Side-chain choices for a nanobody against a phosphoribulokinase/uridine kinase domain protein

A surface that mixes nonpolar and charged side chains poses a chemical problem: a binder must bury hydrocarbon without leaving charges cut off from both water and a partner. The site here, a largely helical face of a phosphoribulokinase/uridine kinase domain-containing protein from Pseudomonadota, was of this kind.

Target sequence: MAEPAGALGRVDKLVRDALVGRDALLVLGLCGAQGSGKSTLAAGLRDRLVRDGVPSAILSIDDLYLTRGEREALARDVHPLLRTRGVPGTHDVALGLATIDALARGEAAALPRFDKAADDRLPSNLWDRAEAGTRVLIFEGWCVGARPQTEAALAEPVNVLEREDDPEGVWRRFANDALAGPYQALFARVDRLVLLAAPGFETVLHWRTEQEHALRAQAGNGAGVMSDAEVARFISHYERLTRHISSEMPARADLVLALDQKRRVR

Starting nanobody: EVQLVESGGRLVRTGGSLRLSCAASGSTSSIKFMGWFRQAPGKEREVVALIITESDTTHHADFVKGRFTISRDNAKNTVYLQMNSLKPEDTAVYYCAAFGRTFPFGYWGQGTQVTVSS

Backbone model:
Amino acid sequence: MAEPAGALGRVDKLVRDALVGRDALLVLGLCGAQGSGKSTLAAGLRDRLVRDGVPSAILSIDDLYLTRGEREALARDVHPLLRTRGVPGTHDVALGLATIDALARGEAAALPRFDKAADDRLPSNLWDRAEAGTRVLIFEGWCVGARPQTEAALAEPVNVLEREDDPEGVWRRFANDALAGPYQALFARVDRLVLLAAPGFETVLHWRTEQEHALRAQAGNGAGVMSDAEVARFISHYERLTRHISSEMPARADLVLALDQKRRVR
Amino acid sequence: EVQLVESGGRLVRTGGSLRLSCAASGSTSSIKFMGWFRQAPGKEREVVALIITESDTTHHADFVKGRFTISRDNAKNTVYLQMNSLKPEDTAVYYCAAFGRTFPFGYWGQGTQVTVSS
């Protein structure tokens, strides 16, 4: 997966400027829709900083997913769509805060890791570690830094998934309530916010479909690989908040990198 | 099930101070976060402050930093909001809220009115 062309140098400059005169941990929030290249950009930035003597670590919001058992309980007790990991309400926010706050105190910390193949959290003894004295934490994810929608905005379904599988709005209200509450505490830890802005949601679907086709080509017979229809349904879970992020985050992000359809910075 | 009862809202003058309390009862062992939201007339409900019940780690919204302080009394399952240097724009109904990890439903109190006069 290629990083967005032209992005690394600009984010690197933002980070280095923010470090001038700073002794405390810098938390860089990197928000980008599925397939935008945010994880590759995060890895490239971490590697550049470490080579230059700036201790750096990465935490993905994807590594904070609730355990399989916890999501099964949500699916039973709240709404079946909560079985699918991804939206606000399916992350362990307290774990994320504990991790970030340990690093902010200058301590070494285990970095939570999630096994996507097992669809479950890795045992803590298998987590990566960030050393004491970490200077930069790159906190990346599709909804990192997002703010909630209004109650009025939740009234109408945005797609077929919501019309057919969430007609009463239980799922989307649950996600928005979580985002409005505990997730704001987590995202407030972000000192600088970068947005990788997709041209539109249709491009996000295209990028995710490309990823799945590439994964199928690598895997051979497609074990664990979604069809195009399954990808479309999967990405529909993210549509509401992805569109909301696109409309509201640019006005308040510290850096907006507008991407074209090939992930190049415009 | 969790019940939340707020108290302490009243009329105060600009520059004054006020302390809100929220007592939690019921199935409180599942609560991971407690805190305060507010809703001013014509505006959306917004987070004011949150506290993680396990560690007492706090979050305060930027618009209240340095003026408001959230705290908790473990023994009484009670959270407080100390509000100092009050401004007319702090006028709102203040709601206590609680959230769990496994069941991240928001439990909400009925609200307490805070009015800050010129």
């Amino acid at each position: 997966m290629a990083e967005p062309a032209g992005a690394l140098g600009r984010v690197d400059k933002l980070v280095r400027d923010a470090l001038v005169g700073r002794d405390a941990l810098l938390v860089l929030g990197l928000c980008g829709a599925q397939g935008s290249g945010k994880s590759t950009l995060a890895a490239g930035l971490r590697d550049r900083l470490v080579r230059d003597g700036v201790p750096s670590a990465i935490l993905s919001i994807d590594d904070l997913y609730l355990t399989r058992g916890e999501r099964e309980a949500l699916a039973r007790d709240v709404h079946p769509l909560l079985r699918t990991r991804g939206v606000p309400g399916t992350h362990d926010v307290a774990l994320g805060l504990a991790t970030i706050d340990a690093l902010a105190r200058g301590e070494a910390a285990a970095l939570p890791r999630f096994d996507k193949a097992a669809d479950d959290r890795l045992p803590s003894n298998l987590w990566d570690r960030a050393e004491a004295g970490t200077r930069v934490l790159i906190f990346e994810g599709w909804c990192v830094g997002a703010r909630p929608q209004t109650e009025a905005a939740l009234a109408e379904p945005v797609n077929v998934l919501e019309r057919e599988d969430d007609p009463e709005g239980v799922w989307r209200r649950f996600a928005n309530d979580a985002l409005a509450g505990p997730y704001q505490a987590l995202f407030a830890r972000v000192d600088r916010l970068v947005l990788l802005a997709a041209p539109g949601f249709e491009t996000v679907l295209h990028w995710r479909t490309e990823q799945e086709h590439a994964l199928r080509a690598q895997a051979g017979n497609g074990a664990g690989v979604m069809s195009d229809a399954e990808v479309a349904r999967f990405i529909s879970h993210y549509e509401r908040l992805t569109r909301h992020i696109s409309s509201e985050m640019p006005a308040r992000a510290d850096l907006v990198l507008a991407l074209d359809q090939k992930r190049r910075v415009r | 099930e969790v019940q939340l009862v707020e108290s302490g809202g009243r009329l105060v003058r600009t520059g004054g101070s006020l302390r809100l309390s929220c007592a939690a009862s019921g199935s409180t062992s599942s609560i991971k976060f407690m805190g305060w939201f507010r809703q001013a007339p014509g505006k959306e409900r917004e987070v004011v402050a949150l506290i993680i019940t396990e560690s007492d780690t706090t979050h305060h919204a930027d618009f209240v930093k340095g003026r408001f302080t959230i705290s908790r009394d473990n023994a009484k399952n009670t959270v407080y909001l100390q509000m100092n240097s009050l401004k007319p724009e702090d006028t709102a109904v203040y709601y206590c809220a609680a959230f769990g990890r496994t069941f991240p439903f928001g439990y909400w109190g009925q609200g307490t009115q805070v009015t800050v006069s010129s």

All structures and binding outcomes were computational estimates, and none was measured. Each step changed the template, meaning the best nanobody so far. Numbering is sequential along each chain and follows no antibody scheme, and residues belong to the nanobody unless marked as the target's.

1. R101->I and F105->P, both in CDR3, raised predicted affinity greatly and gave a new template. R101 had formed salt bridges with target E70 and D92; isoleucine gave these up and lay against target L66, E70 and L74. Proline lost the phenylalanine's contacts with target V78 and F174. The nanobody shifted, and K32 took over both salt bridges, perhaps compensating for the missing arginine. Neither change could be credited alone.

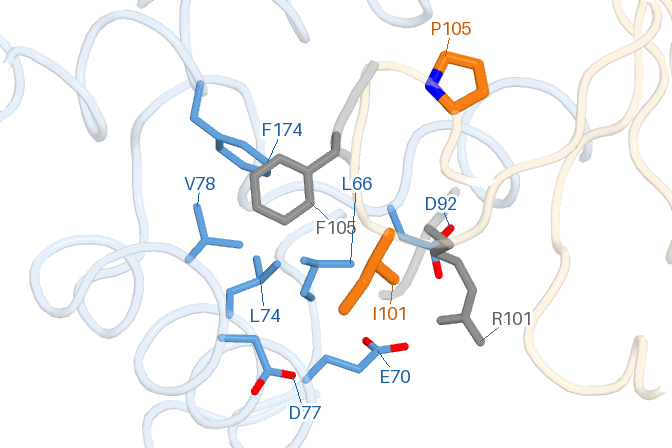
R101->I and F105->P, with old side chains gray, new ones orange, and target residues including L66, E70, D92 and F174 blue. Here and below, any dashes link polar atoms that lie close in one sampled model; some don't hold up in repeat predictions, and the text doesn't count them.

2. T102->R in CDR3 ranked far worse, and the template stayed. Threonine had touched target F174, whereas arginine sat close to target R76, suggesting repulsion between like charges. The pose moved, and K32 lost its salt bridge to target E70.

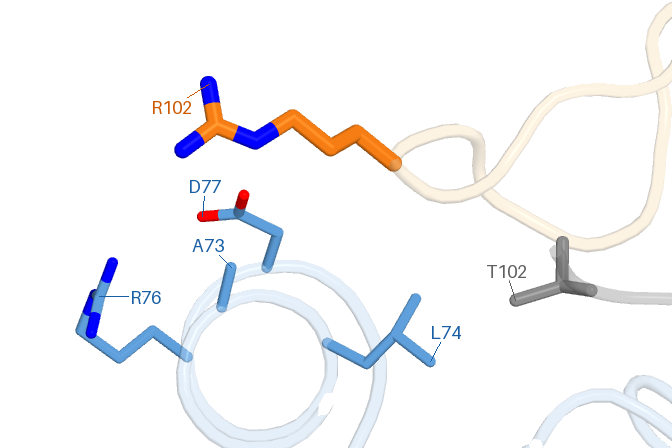
T102->R beside target A73, L74, R76 and D77.

3. With P105->A in CDR3, computed binding went up, and the change was kept. Proline had made no lasting contact, but alanine reached target F174, possibly because a less constrained backbone let the loop settle. The nanobody repositioned, losing the K32 salt bridges while F33, F37 and E44 regained contact with target P182, G181 and T150, respectively.

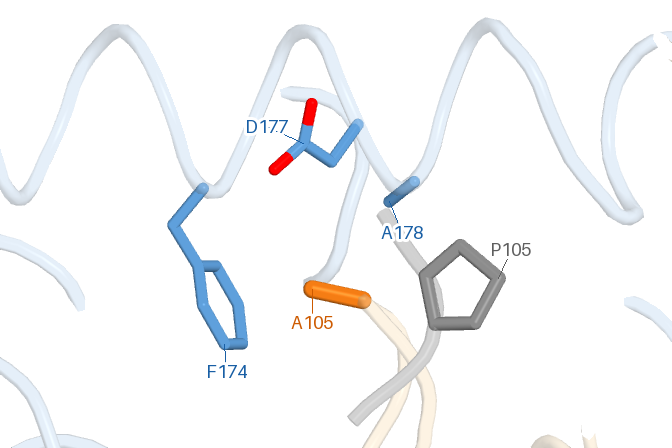
P105->A with target F174, D177 and A178.

4. The CDR2 pair I52->V and H59->W made a much poorer predicted binder and was dropped. Valine, one carbon smaller, no longer reached target L97. Tryptophan exchanged the histidine's contact with target A185 for target A188 and R189, and framework E44 lost its hydrogen bond to the backbone of target E151. Either change could have been responsible.

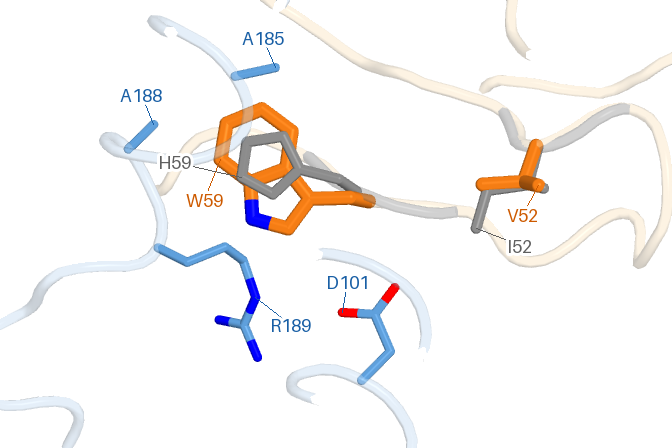
I52->V and H59->W near target D101, A185, A188 and R189.

5. Combining F33->E in CDR1 with H59->F in CDR2 made predicted affinity fall steeply, so neither was kept. F33 had covered a nonpolar patch of target V93, A94, L97 and P182. Glutamate touched only the alanine, hydrogen-bonding to its backbone, while F59 spread across target A185, A188 and R189. Trading a ring for a charge at 33 was a plausible cost, though this step did not isolate it.

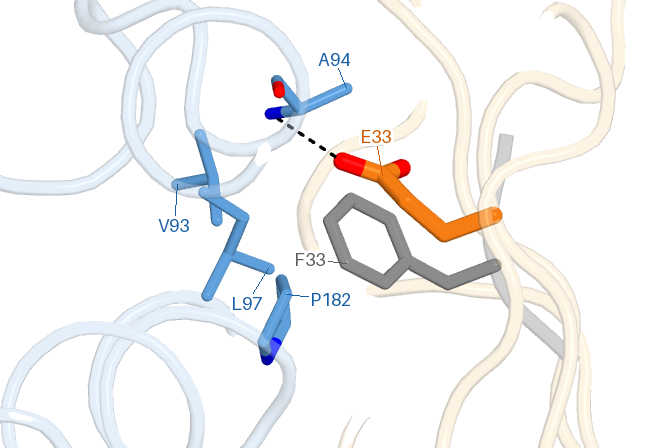
F33->E against target V93, A94, L97 and P182.

6. F33->N alone was predicted to weaken binding greatly, and the template retained phenylalanine. No reliable bound arrangement emerged, so the new contacts were unknown. A small polar amide was presumably a poor substitute for a ring spanning that nonpolar patch.

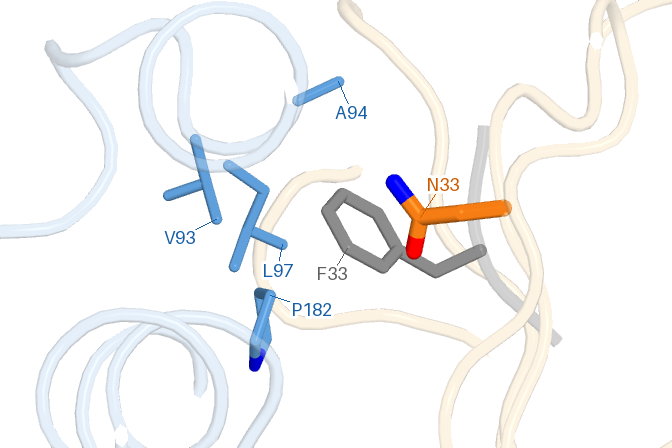
F33->N with target V93, A94, L97 and P182.

7. After P104->V in CDR3, computed binding went down sharply, and proline stayed. It had rested on target G89 and F174; valine kept the latter but touched target A178 in place of the glycine. Nearby, A105 lost target F174 and I101 lost target D92, suggesting that the rigid proline ring had helped shape the loop.

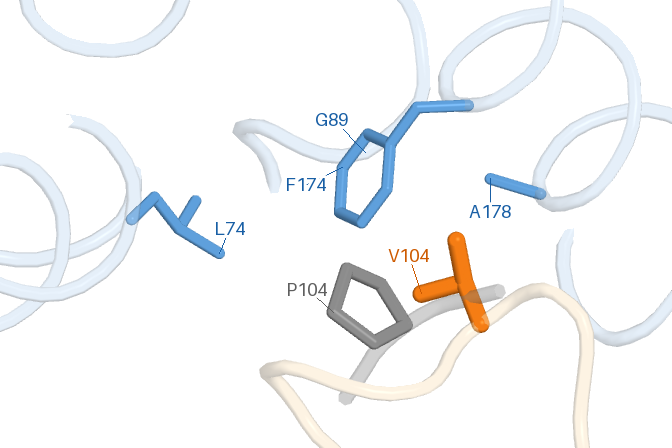
P104->V among target L74, G89, F174 and A178.

8. I52->K in CDR2 ranked far below the template and was discarded. Isoleucine had leaned on target L97, and the lysine variant could not be placed with confidence. Bringing a charge to a hydrophobic contact was a likely penalty, even with target D101 nearby.

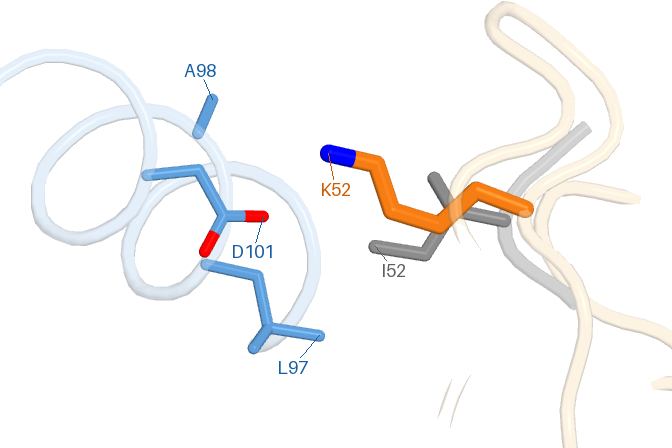
I52->K near target L97, A98 and D101.

9. H59->Y in CDR2 left predicted affinity about the same, and the template kept histidine. Tyrosine preserved the contact with target A185 and added target Q184 and A188. Touching more of this helix brought no evident advantage.

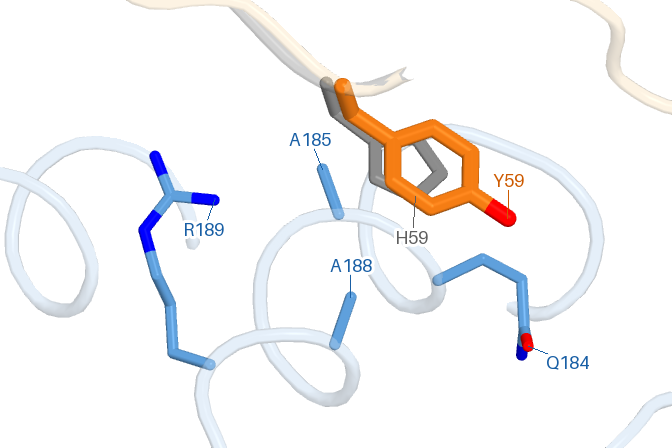
H59->Y alongside target Q184, A185, A188 and R189.

10. H59->W, this time alone, gave a far poorer predicted binder and was not adopted. Tryptophan touched target A188 as well as target A185, but E44 lost its hydrogen bond to target E151 and I101 lost target D92, as in step 4. Since tyrosine had been tolerated, the bulkier double ring may have disturbed the fit elsewhere.

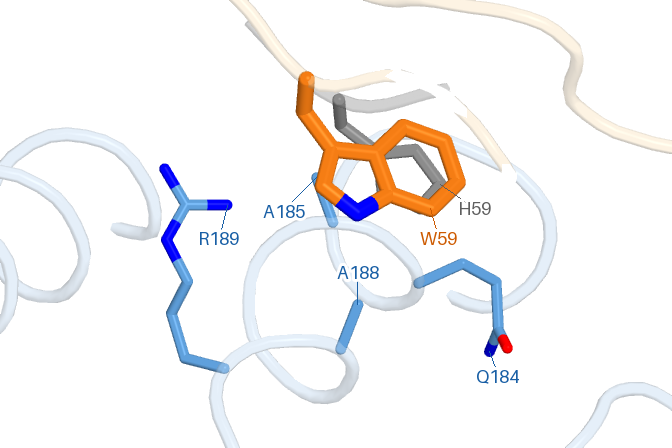
H59->W alongside target Q184, A185, A188 and R189.

11. Together, F99->A and A105->P in CDR3 were predicted to weaken binding severely, leaving the template unchanged. F99 had covered target G181 and P182, and A105 had met target F174; the variant had no dependable pose. Proline reversed the favorable change of step 3, so the cost of removing the ring could not be separated out.

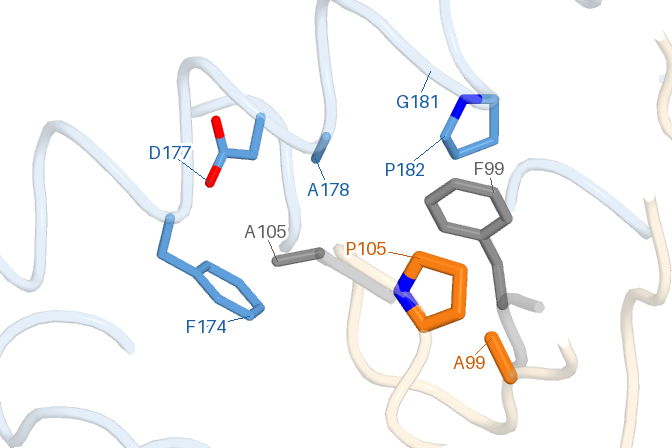
F99->A and A105->P with target F174, D177, G181 and P182.

12. L50->Y in CDR2 was predicted to strengthen binding and entered the template. Leucine had only grazed target G181, P182 and A185. Tyrosine lay against target L97 and D101 and hydrogen-bonded to target D101 and R189, so a ring with a polar tip appeared to suit this boundary between nonpolar and charged surface. E44 also traded its earlier contacts for a salt bridge with target R147.

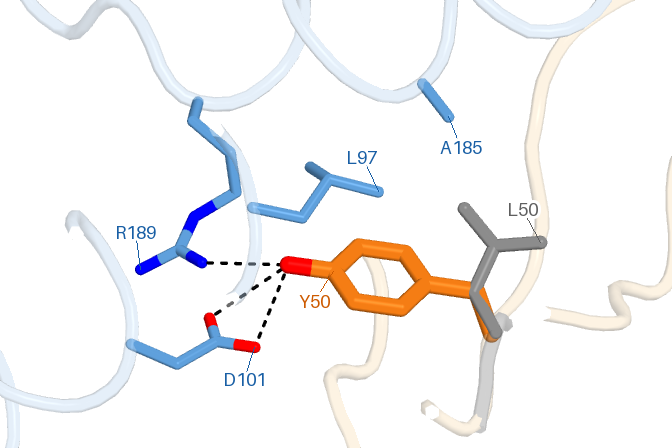
L50->Y among target L97, D101, A185 and R189.

13. With Y50->I in CDR2 and F99->R in CDR3, predicted affinity fell a long way, and both were rejected. Isoleucine had no hydroxyl to offer target D101 and R189, and arginine put a charge where a ring had met target P182. Both explanations remained tentative, as the complex could not be modelled reliably.

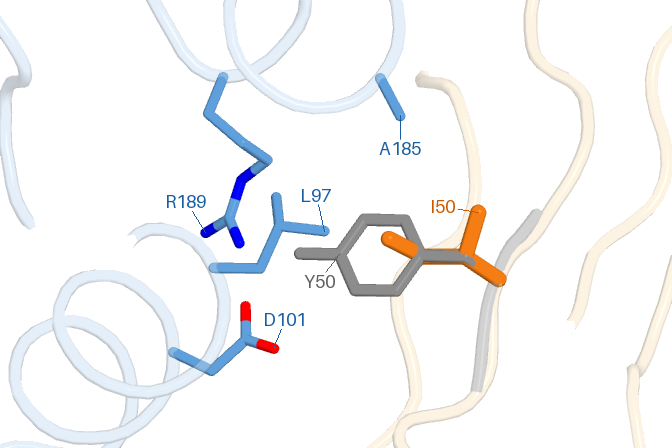
Y50->I with target L97, D101, A185 and R189.

14. Y50->L with F99->A, at the same two positions, ranked much worse, and the template stood. In a shifted pose, leucine touched only target G181, without the tyrosine's hydrogen bonds, and alanine made no stable contact. The salt bridge from E44 to target R147 also disappeared. Undoing step 12 probably explained some of the loss, leaving the share of F99->A uncertain.

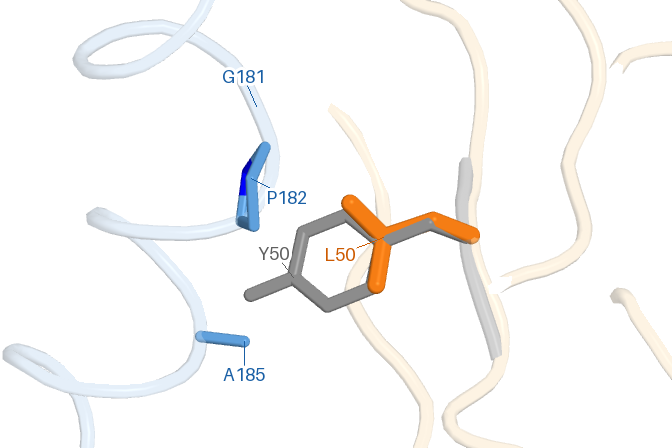
Y50->L near target G181, P182 and A185.

The best design overall came from step 12. It carried L50->Y, R101->I and F105->A, and ranked far better than the start, with a confidently predicted interface.

Final nanobody: EVQLVESGGRLVRTGGSLRLSCAASGSTSSIKFMGWFRQAPGKEREVVAYIITESDTTHHADFVKGRFTISRDNAKNTVYLQMNSLKPEDTAVYYCAAFGITFPAGYWGQGTQVTVSS

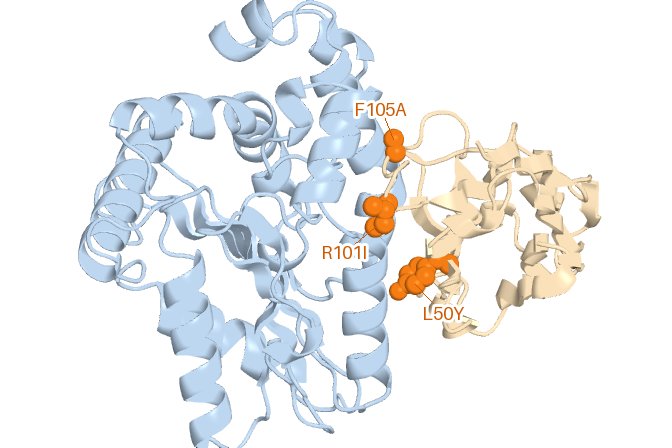
The whole final complex, with the target pale blue, the nanobody pale orange and side chains that differ from the start as orange spheres.

For this target, the predictions favored a nonpolar core with well-placed polar partners. They preferred an aromatic F33 over target V93, A94, L97 and P182, an aliphatic I52 on target L97, and a tyrosine at 50 hydrogen-bonding to target D101 and R189. In CDR3 they favored proline at 104 and alanine over proline at 105, both against target F174. Hydrophobic F99 and I101 also belonged to the best interface, although neither was tested alone. Position 59 accepted histidine or tyrosine. The choices to avoid were polar replacements at 33, positive charge at 52 or 102, valine at 104 and tryptophan at 59.